The starting design is an antibody Fv modelled against a bacterial sulfurtransferase of the TusA family. Its light chain (LC) lies mainly along a target helix, while its heavy chain (HC) meets a neighbouring strand and loops.

Target sequence: MKPKADHYLDLRGIIPPISLLKVTQMFREMKPNEILEILGRDPDTRTDMFKILPDFAYDLIVMEEMEQDASYRVQVKKRTDIRNK

Starting design: VH: DVQLQESGPSLVKPSQTLSLTCSVTGDSVTRNQWSWIRKFPGNRLEYMGYVSSDGSTSYNPSLKSRISITRDTSKNQYYLDLNSVTTEDTATYYCANRRGNYWGQGTLVTVSA VL: DIVLTQSPATLSVTPGNSVSLSCRASQSIGQFLHWYQQKSHESPRLLIKYADDRLSGIPSRFRGRGRGTRFRLSINSVETEDFGMYFCQQVSKLIPTFGGGTKLEIK

Folding the sequences together gives this model.
């Protein structure tokens, strides 16, 4: 069953530098325990977002590829981790 | 610092349930995704599954009918239950966070009559 | 499902020499590949995230590279503490899978 997200970003058709900026801005503004859903098509942006997000700060909830158009769907949940460095 | 320690029986009979405990110190069991991974004889690693911060689980499809990962927040522990074991389940079992940067020392479980 | 094939299965090297370990994925995984080291009687140790992102505290002689289906872990000037097993892991799916490993041993 698909979890409901608190925030949504559709990155399909958006160039990679802007996509990464949107992801980092949204993640910074999210409250603890909120879920961000990201829909995109560019596999390099998908990898790069995980490289730039602080990996101690989120849980990976969903990582899917859609058969019909090769798009991806990712959900990350922002942690309440007080050990942010 | 985060530390993980596995505990449980080292010998389990076929058809029984293999039950292991991972004790977590230095972090809350509710603040991370916590996993079980096993290493078979011959150095093959298998990711078994994990429990997320909200208690939801994700399991390796090859184990889905047999595996259960649960937690006890008051004890800061999480658990592996693997049902209906056979000798093919003989392995060293590790607890780890899902990212893989914290691991327990591993515990060998032998399934033998 | 995604199969990771590591080669060679065993790599013998004299300390001070450099080596390169290979991991090949059955389908493209972008850079969703991690590298682990496991020495005898120890737990796995994560070395490299996302193909080329070395973790803090890992010596600079370890370098990962690759994208798509072909990945390599390089160890420049191998030291005696580097001997052991090396595993690649795909993380493009929620449930990761591991390669079969490469044993790095003293020549």
């Amino acid at each position: 069953m698909k979890p409901k997200a608190d925030h949504y970003l559709d990155l399909r058709g958006i160039i990679p530098p802007i996509s990464l900026l949107k992801v980092t801005q949204m993640f910074r503004e999210m409250k603890p325990n909120e879920i961000l859903e990201i829909l995109g098509r560019d596999p390099d942006t998908r990898t790069d977002m995980f490289k730039i997000l602080p990996d101690f700060a989120y849980d990976l909830i969903v990582m899917e590829e859609m058969e019909q158009d090769a798009s991806y769907r990712v959900q990350v949940k922002k942690r309440t981790d007080i050990r942010n460095k | 610092d985060v530390q993980l320690q596995e505990s449980g029986p080292s010998l389990v009979k076929p058809s029984q349930t293999l039950s292991l405990t991972c004790s977590v110190t230095g972090d809350s069991v509710t603040r991370n995704q916590w996993s079980w991974i096993r290493k078979f004889p011959g150095n093959r690693l298998e990711y078994m599954g994990y429990v997320s911060s909200d208690g939801s689980t994700s399991y390796n499809p090859s184990l889905k009918s047999r595996i259960s990962i649960t937690r006890d927040t008051s004890k800061n522990q999480y658990y592996l239950d693997l049902n209906s074991v056979t000798t093919e389940d003989t392995a060293t079992y590790y607890c780890a966070n899902r990212r893989g940067n914290y691991w327990g020392q591993g515990t060998l479980v032998t399934v033998s009559a | 499902d995604i199969v990771l094939t590591q080669s060679p299965a065993t790599l013998s090297v004299t300390p001070g020499n450099s080596v390169s370990l290979s991991c090949r994925a059955s389908q493209s995984i972008g850079q969703f590949l991690h590298w682990y080291q496991q020495k005898s009687h120890e737990s796995p140790r994560l070395l490299i995230k996302y193909a080329d992102d070395r973790l803090s505290g890992i010596p600079s002689r370890f370098r990962g590279r690759g994208r798509g289906t072909r990945f390599r872990l390089s160890i420049n000037s191998v030291e005696t503490e580097d001997f052991g097993m090396y595993f690649c892991q795909q993380v493009s799916k929620l449930i990761p899978t591991f390669g079969g490993g490469t044993k790095l041993e003293i020549k």

Numbering is sequential along each chain, not by an antibody scheme. Binder residues carry HC or LC, and all others belong to the target. LC Q31, LC F32 and LC Y50 cover the helix from R46 to K51, flanked by salt bridges to D44, K51 and D55. HC Q33 and HC S53 form hydrogen bonds along the strand at L60 and D59, and HC N32 forms one with R79. All structures and outcomes here are computed, so experiments could tell a different story about binding.

Each candidate is compared with the parent sequence, the best design up to that point.

What happens with HC Y50→F, in CDR-H2?

Result: The candidate ranks far higher and becomes the parent sequence. Both rings only graze L60, so the contacts do not explain the gain. One possibility is that the tyrosine hydroxyl sits where a polar group is poorly accommodated.

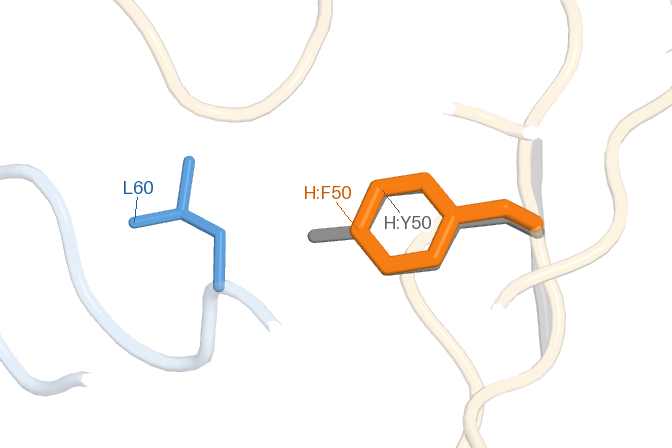
HC Y50→F beside target L60, with the old side chain gray, the new one orange and target residues blue, as in all close-ups. The close-ups each come from a single predicted structure, whose polar contacts are dashed; the text goes by what most predictions agree on, which may be fewer bonds.

How does HC R99→E / LC F32→L, in CDR-H3 and CDR-L1, fare?

Result: It ranks higher, and both changes are carried forward. HC R99 rested against D55, whereas the glutamate forms a salt bridge with R79. The smaller LC L32 keeps R46 and T47 but gives up F50 and M63. Nearby, HC Y102 gains packing on F56 and LC Y50 on T47, while LC hydrogen bonds to K51 and R46 disappear. Pairing an acid with R79 plausibly helps, but neither change is tested alone.

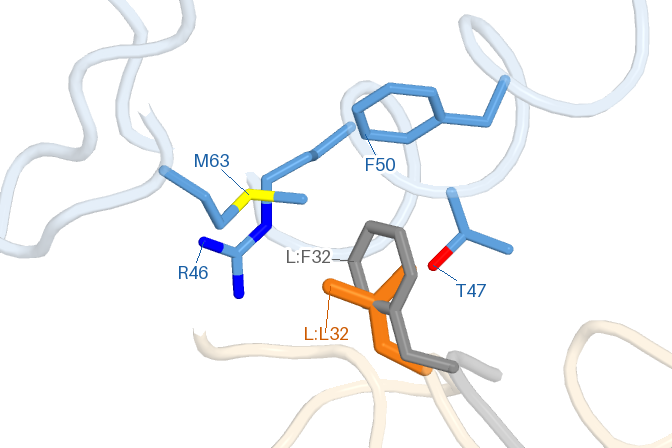
LC F32→L with target R46, T47, F50 and M63.

What does HC R31→E / HC Q33→R do in CDR-H1?

Result: This pair ranks far lower and is dropped. HC E31 trades contacts with T80 and I82 for salt bridges to R79 and R83. HC R33 pairs with D59 but lacks the glutamine's hydrogen bond to the L60 backbone, bonding to the D55 backbone instead. HC N32 also loses R79, and HC R98 loses L60. The new charge pairs apparently cannot make up for the disturbed fit.

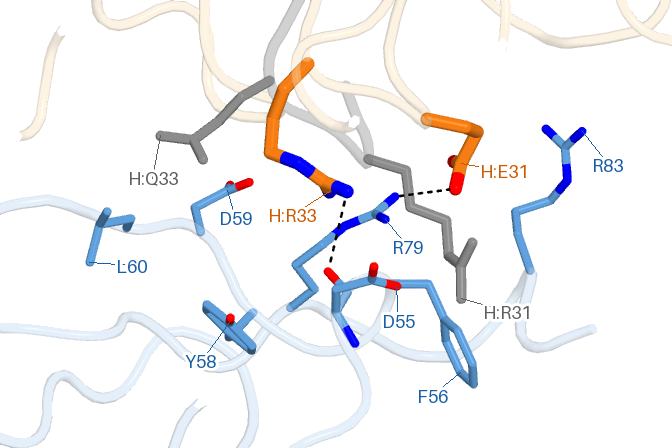
HC R31→E / HC Q33→R among target residues including D55, D59, L60, R79 and R83.

Where does HC N32→D / LC Q31→K, in each chain's first CDR, land?

Result: It ranks about level, and the parent sequence stays. HC D32 turns a hydrogen bond with R79 into a salt bridge, but HC E99 loses its own bridge there. LC K31 leaves T47 and brings positive charge near K51. With HC R31 gaining a bridge to D81 and LC K49 losing one to D55, gains and losses may cancel.

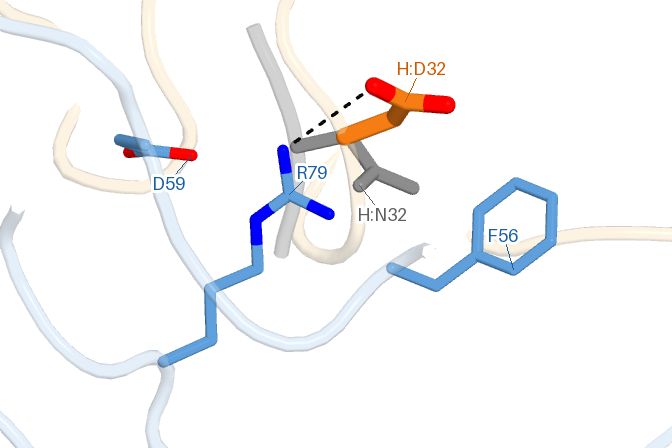
HC N32→D with target F56, D59 and R79.

What follows from LC Y50→R, in CDR-L2?

Result: The ranking hardly moves, and the change is not kept. Tyrosine lies against T47, F50 and K51, and arginine retains the latter two. Its long aliphatic stem seems able to stand in for the ring.

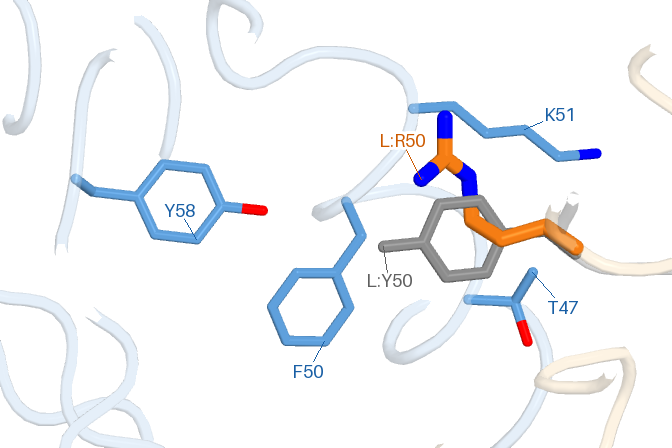
LC Y50→R with target T47, F50, K51 and Y58.

How about HC Q33→F?

Result: It ranks far lower and is set aside. The glutamine rests on D59 and hydrogen-bonds to the L60 backbone, a bond that a phenyl ring cannot supply. That loss is a likely cause, although the candidate cannot be placed reliably enough to read its contacts.

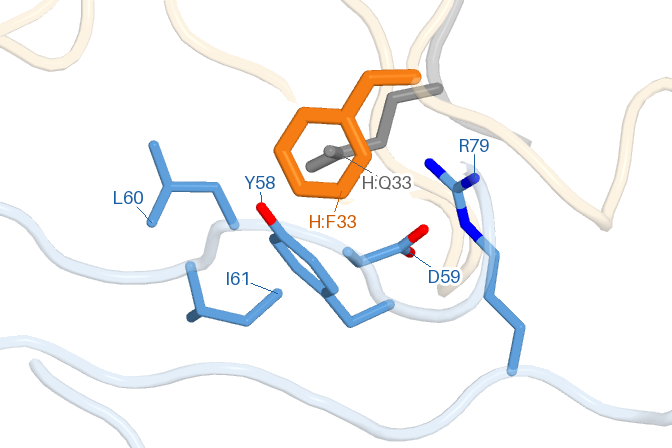
HC Q33→F laid onto the earlier design's pose, with target Y58, D59, L60, I61 and R79.

What comes of HC Q33→E / LC Y50→M?

Result: The candidate ranks far lower, so neither change stays. Its position on the target is uncertain. Glutamate has glutamine's shape but lacks the amide hydrogen-bond donor, and would put negative charge beside D59. This is a reasonable suspect, though replacing the LC tyrosine on T47, F50 and K51 may contribute.

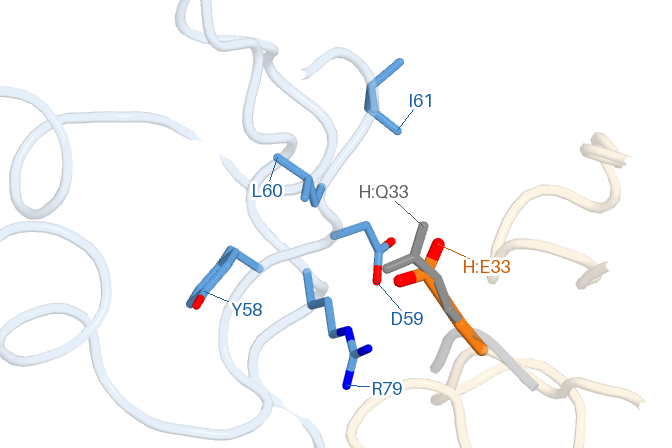
HC Q33→E with target Y58, D59, L60, I61 and R79.

How does LC Y50→I compare?

Result: The two rank about the same, and tyrosine is retained. Like arginine, isoleucine keeps F50 and K51 while letting go of T47, which suggests that an aromatic ring is optional here. Elsewhere, contact with F56 passes from HC Y102 to HC E99.

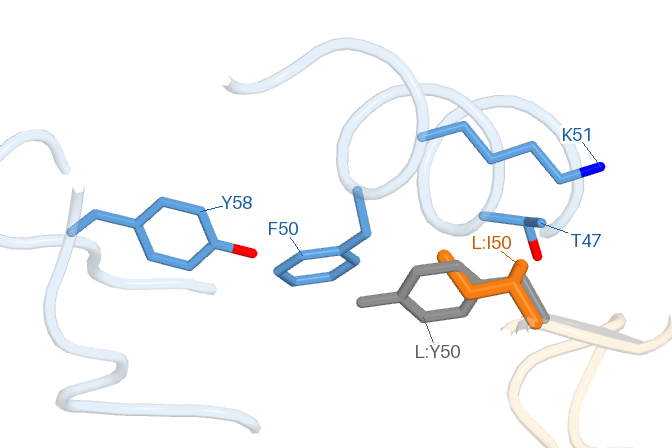
LC Y50→I with target T47, F50, K51 and Y58.

What is the effect of HC R31→Q / LC Q31→N?

Result: The rank is essentially unchanged, as is the parent sequence. HC Q31 keeps the backbone bond to R79 and hydrogen-bonds to T80 and the D81 backbone, without the arginine's packing on I82. LC N31 stays on T47 and adds a bond to D48, while LC Y50 slips off T47. Both sites appear to accept other polar arrangements.

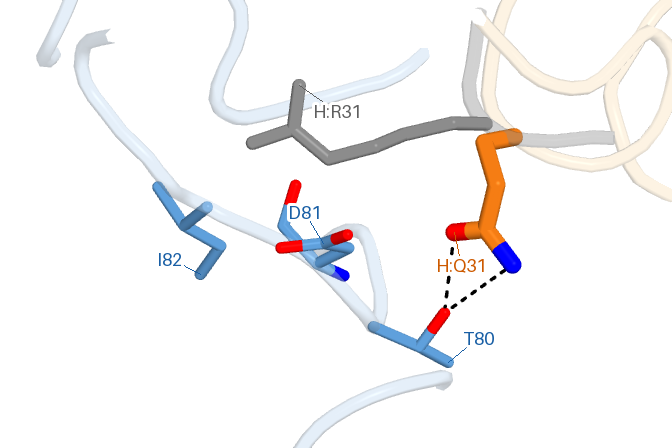
HC R31→Q with target T80, D81 and I82.

What happens with HC N32→G?

Result: It ranks higher and becomes the parent sequence. Asparagine lay against R79 and hydrogen-bonded to it, while glycine only brushes D59 and R79. The neighbouring HC R31 now settles against R79, despite their like charges, and bonds to the F56 backbone. Removing the side chain may give the loop room or flexibility for this fit.

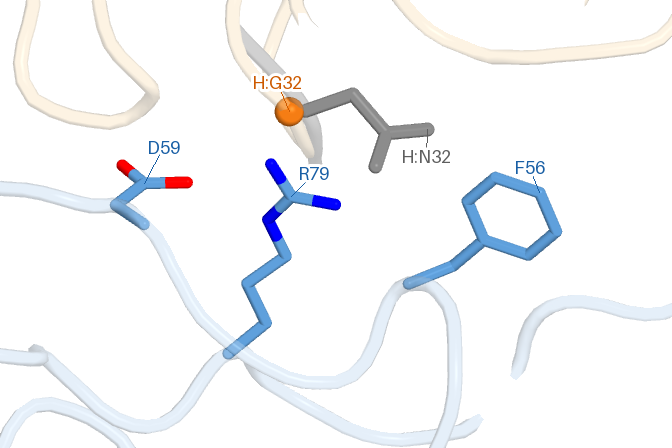
HC N32→G with target F56, D59 and R79.

How does HC R31→K / HC Q33→Y fare?

Result: It ranks far lower and is discarded. In the parent sequence, HC R31 bonds to the backbone of F56 and T80, and HC Q33 to that of L60. The candidate has no dependable placement to compare. The earlier phenylalanine result points toward the aromatic ring, but the lysine cannot be cleared.

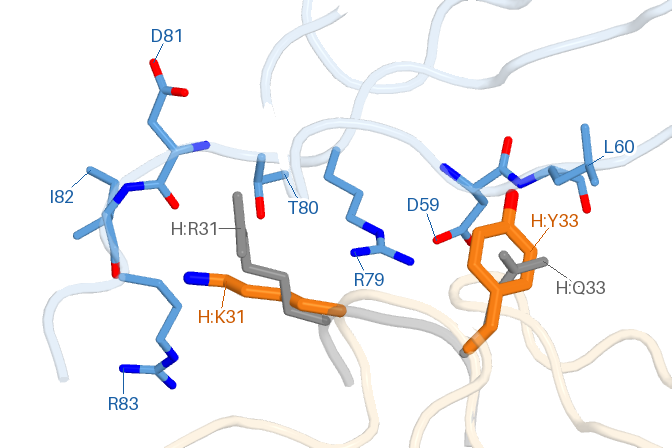
HC R31→K / HC Q33→Y laid onto the earlier design's pose, with target D59, L60 and R79 through R83.

Where does HC G32→F / LC Y50→V land?

Result: The pair ranks lower and is not adopted. HC F32 adds packing on F56 and R79, but HC R31 loses its F56 backbone bond and its packing on R79. LC V50 reaches only K51, giving up T47 and F50. Crowding in the HC loop, thinner coverage of the helix, or both could be responsible.

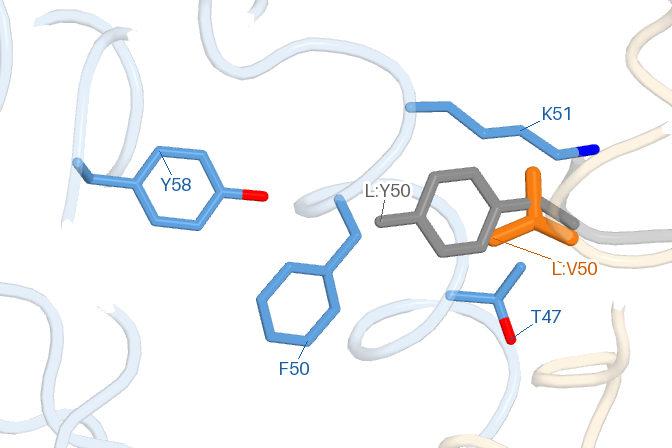
LC Y50→V with target T47, F50, K51 and Y58.

What does LC D52→Q do in CDR-L2?

Result: It ranks on a par with the parent sequence, which stays. The salt bridge to K51 gives way to a glancing contact, while LC K93 gains a bridge to E65. Either the original pair contributes little or the new one offsets its loss.

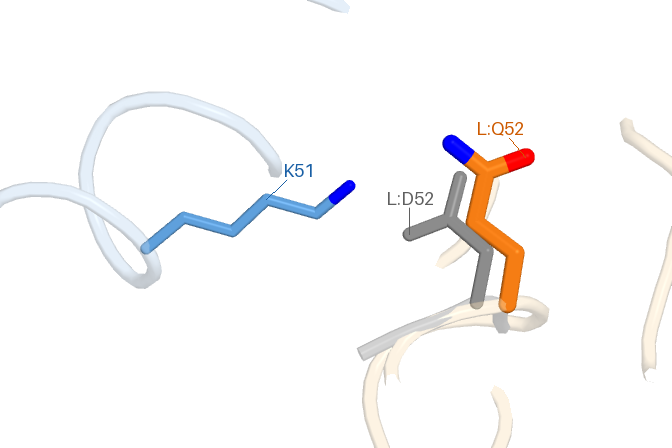
LC D52→Q beside target K51.

What comes of HC F50→L / HC D54→W, both in CDR-H2?

Result: This candidate ranks far lower and is dropped. HC L50 loses even the faint contact with L60. HC W54 spreads over D59, I61 and K77 but sacrifices the aspartate's salt bridge to K77, and HC R31 loses its F56 bond and R79 packing. The missing charge pair or the missing phenyl ring could explain the fall, and the two are not separated here.

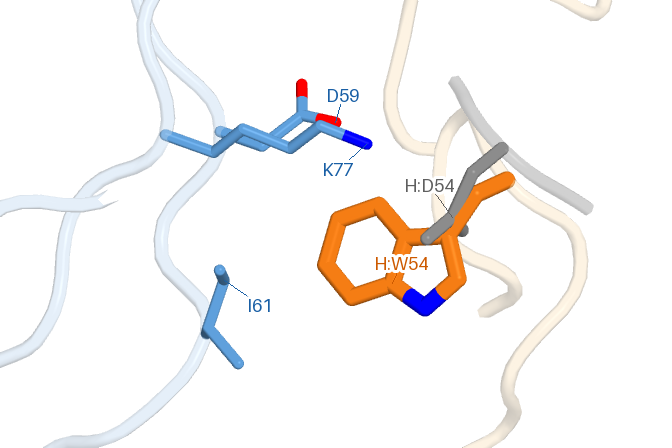
HC D54→W with target D59, I61 and K77.

How about HC Q33→D?

Result: Aspartate ranks far lower, so glutamine stays. The shorter side chain still touches D59, now acid against acid, and loses both the packing and the backbone hydrogen bond at L60. HC R31 also loses its F56 bond and R79 packing. Taken with the other replacements, this suggests that the site needs glutamine's reach and neutral amide.

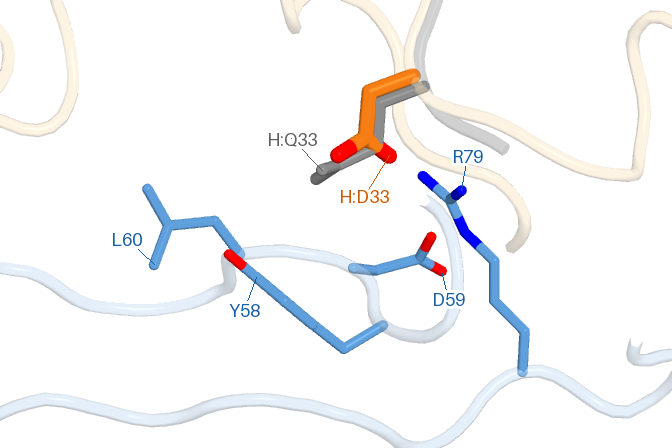
HC Q33→D with target Y58, D59, L60 and R79.

What follows from LC V91→T, in CDR-L3?

Result: There is no clear shift in rank, and valine remains. These similarly shaped side chains both only skim M63, so the added hydroxyl probably has little to act on.

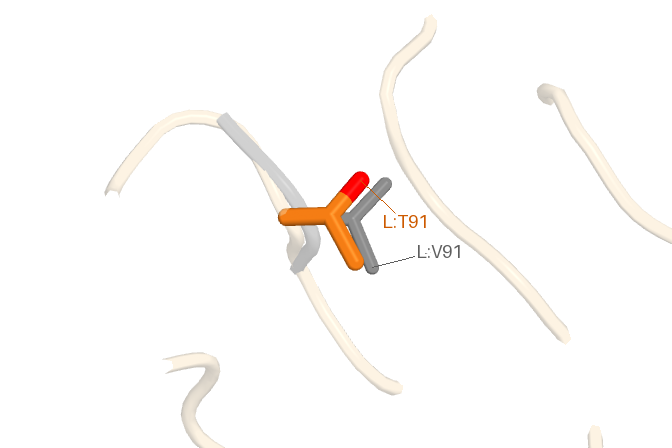
LC V91→T, with no target residue close enough to be drawn.

How does LC S92→R, in the same loop, compare?

Result: It ranks about the same and is not carried forward. Serine makes only slight contact with R46 and M63. Arginine gains a salt bridge to E65, as does LC K93, and bonds to R46 through its backbone. It also brings positive charge near R46, which may offset those gains.

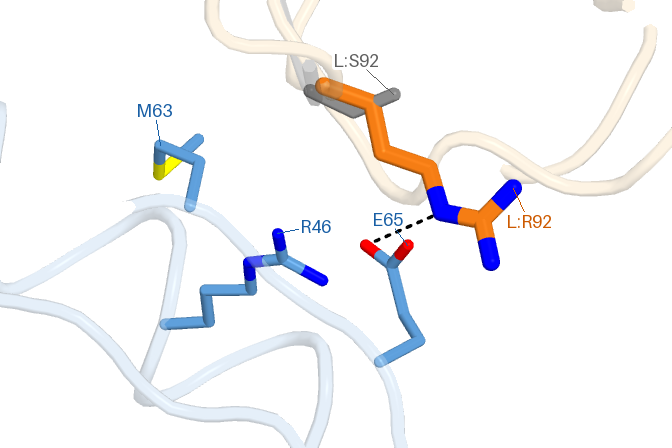
LC S92→R with target R46, M63 and E65.

What is the effect of LC Q31→S / LC L32→N, in CDR-L1?

Result: The candidate ranks lower, leaving the parent sequence in place. LC S31 still touches T47 but loses the hydrogen bonds to T47 and K51. LC N32 bonds to T47 yet no longer lies against R46, which LC S92 now hydrogen-bonds to. The new polar contacts seem a poor trade for the glutamine's reach and the leucine's nonpolar surface, though their shares are unknown.

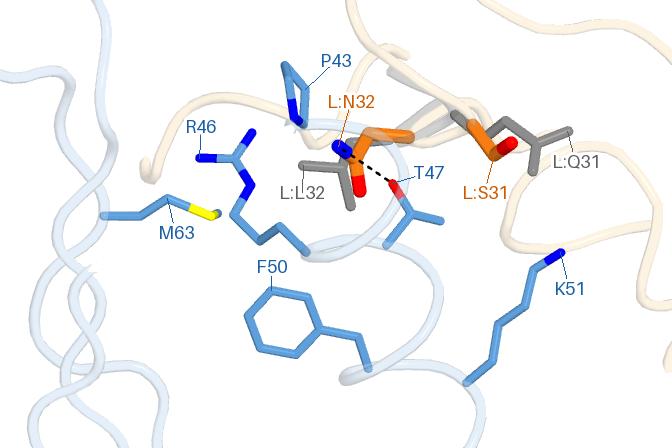
LC Q31→S / LC L32→N with target P43, R46, T47, F50, K51 and M63.

The best design overall carries HC N32→G / HC Y50→F / HC R99→E / LC F32→L. It ranks far higher than the start, and its interface is predicted with confidence.

Final design: VH: DVQLQESGPSLVKPSQTLSLTCSVTGDSVTRGQWSWIRKFPGNRLEYMGFVSSDGSTSYNPSLKSRISITRDTSKNQYYLDLNSVTTEDTATYYCANREGNYWGQGTLVTVSA VL: DIVLTQSPATLSVTPGNSVSLSCRASQSIGQLLHWYQQKSHESPRLLIKYADDRLSGIPSRFRGRGRGTRFRLSINSVETEDFGMYFCQQVSKLIPTFGGGTKLEIK

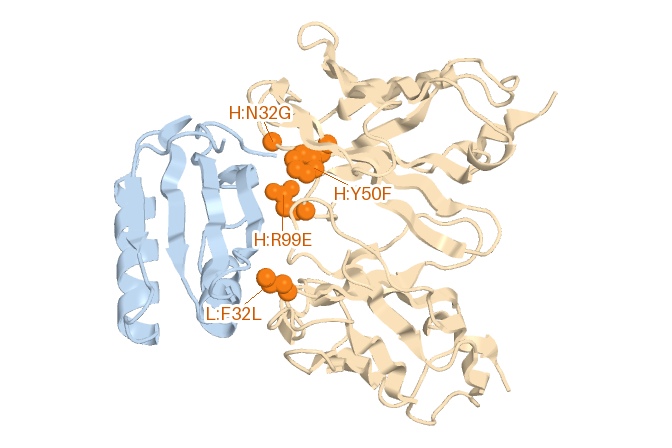
The whole final complex, with the target pale blue, the binder pale orange and side chains that differ from the start as orange spheres.

At the target strand, the predictions favor glutamine at HC 33, resting on D59 and bonding to the L60 backbone, with HC S53 also bonding to D59. Phenylalanine at HC 50 is strongly preferred to tyrosine despite little direct contact. Around F56 and R79, they favor glycine at HC 32 beside a long polar residue at HC 31. Acids at HC 99 and HC 54 pair with R79 and K77, although the evidence for each comes from combined changes.

Along the helix, the favored design has leucine at LC 32 on R46 and T47, an amide at LC 31, and a side chain at LC 50 large enough to reach F50 and K51, whether tyrosine, arginine or isoleucine. LC 52, LC 91 and LC 92 tolerate the changes tried. The predictions argue most firmly against aromatic or charged residues at HC 33, and more tentatively against bulk at HC 32 or HC 54 and shorter side chains over the helix. Extra salt bridges alone are no assurance of better predicted binding.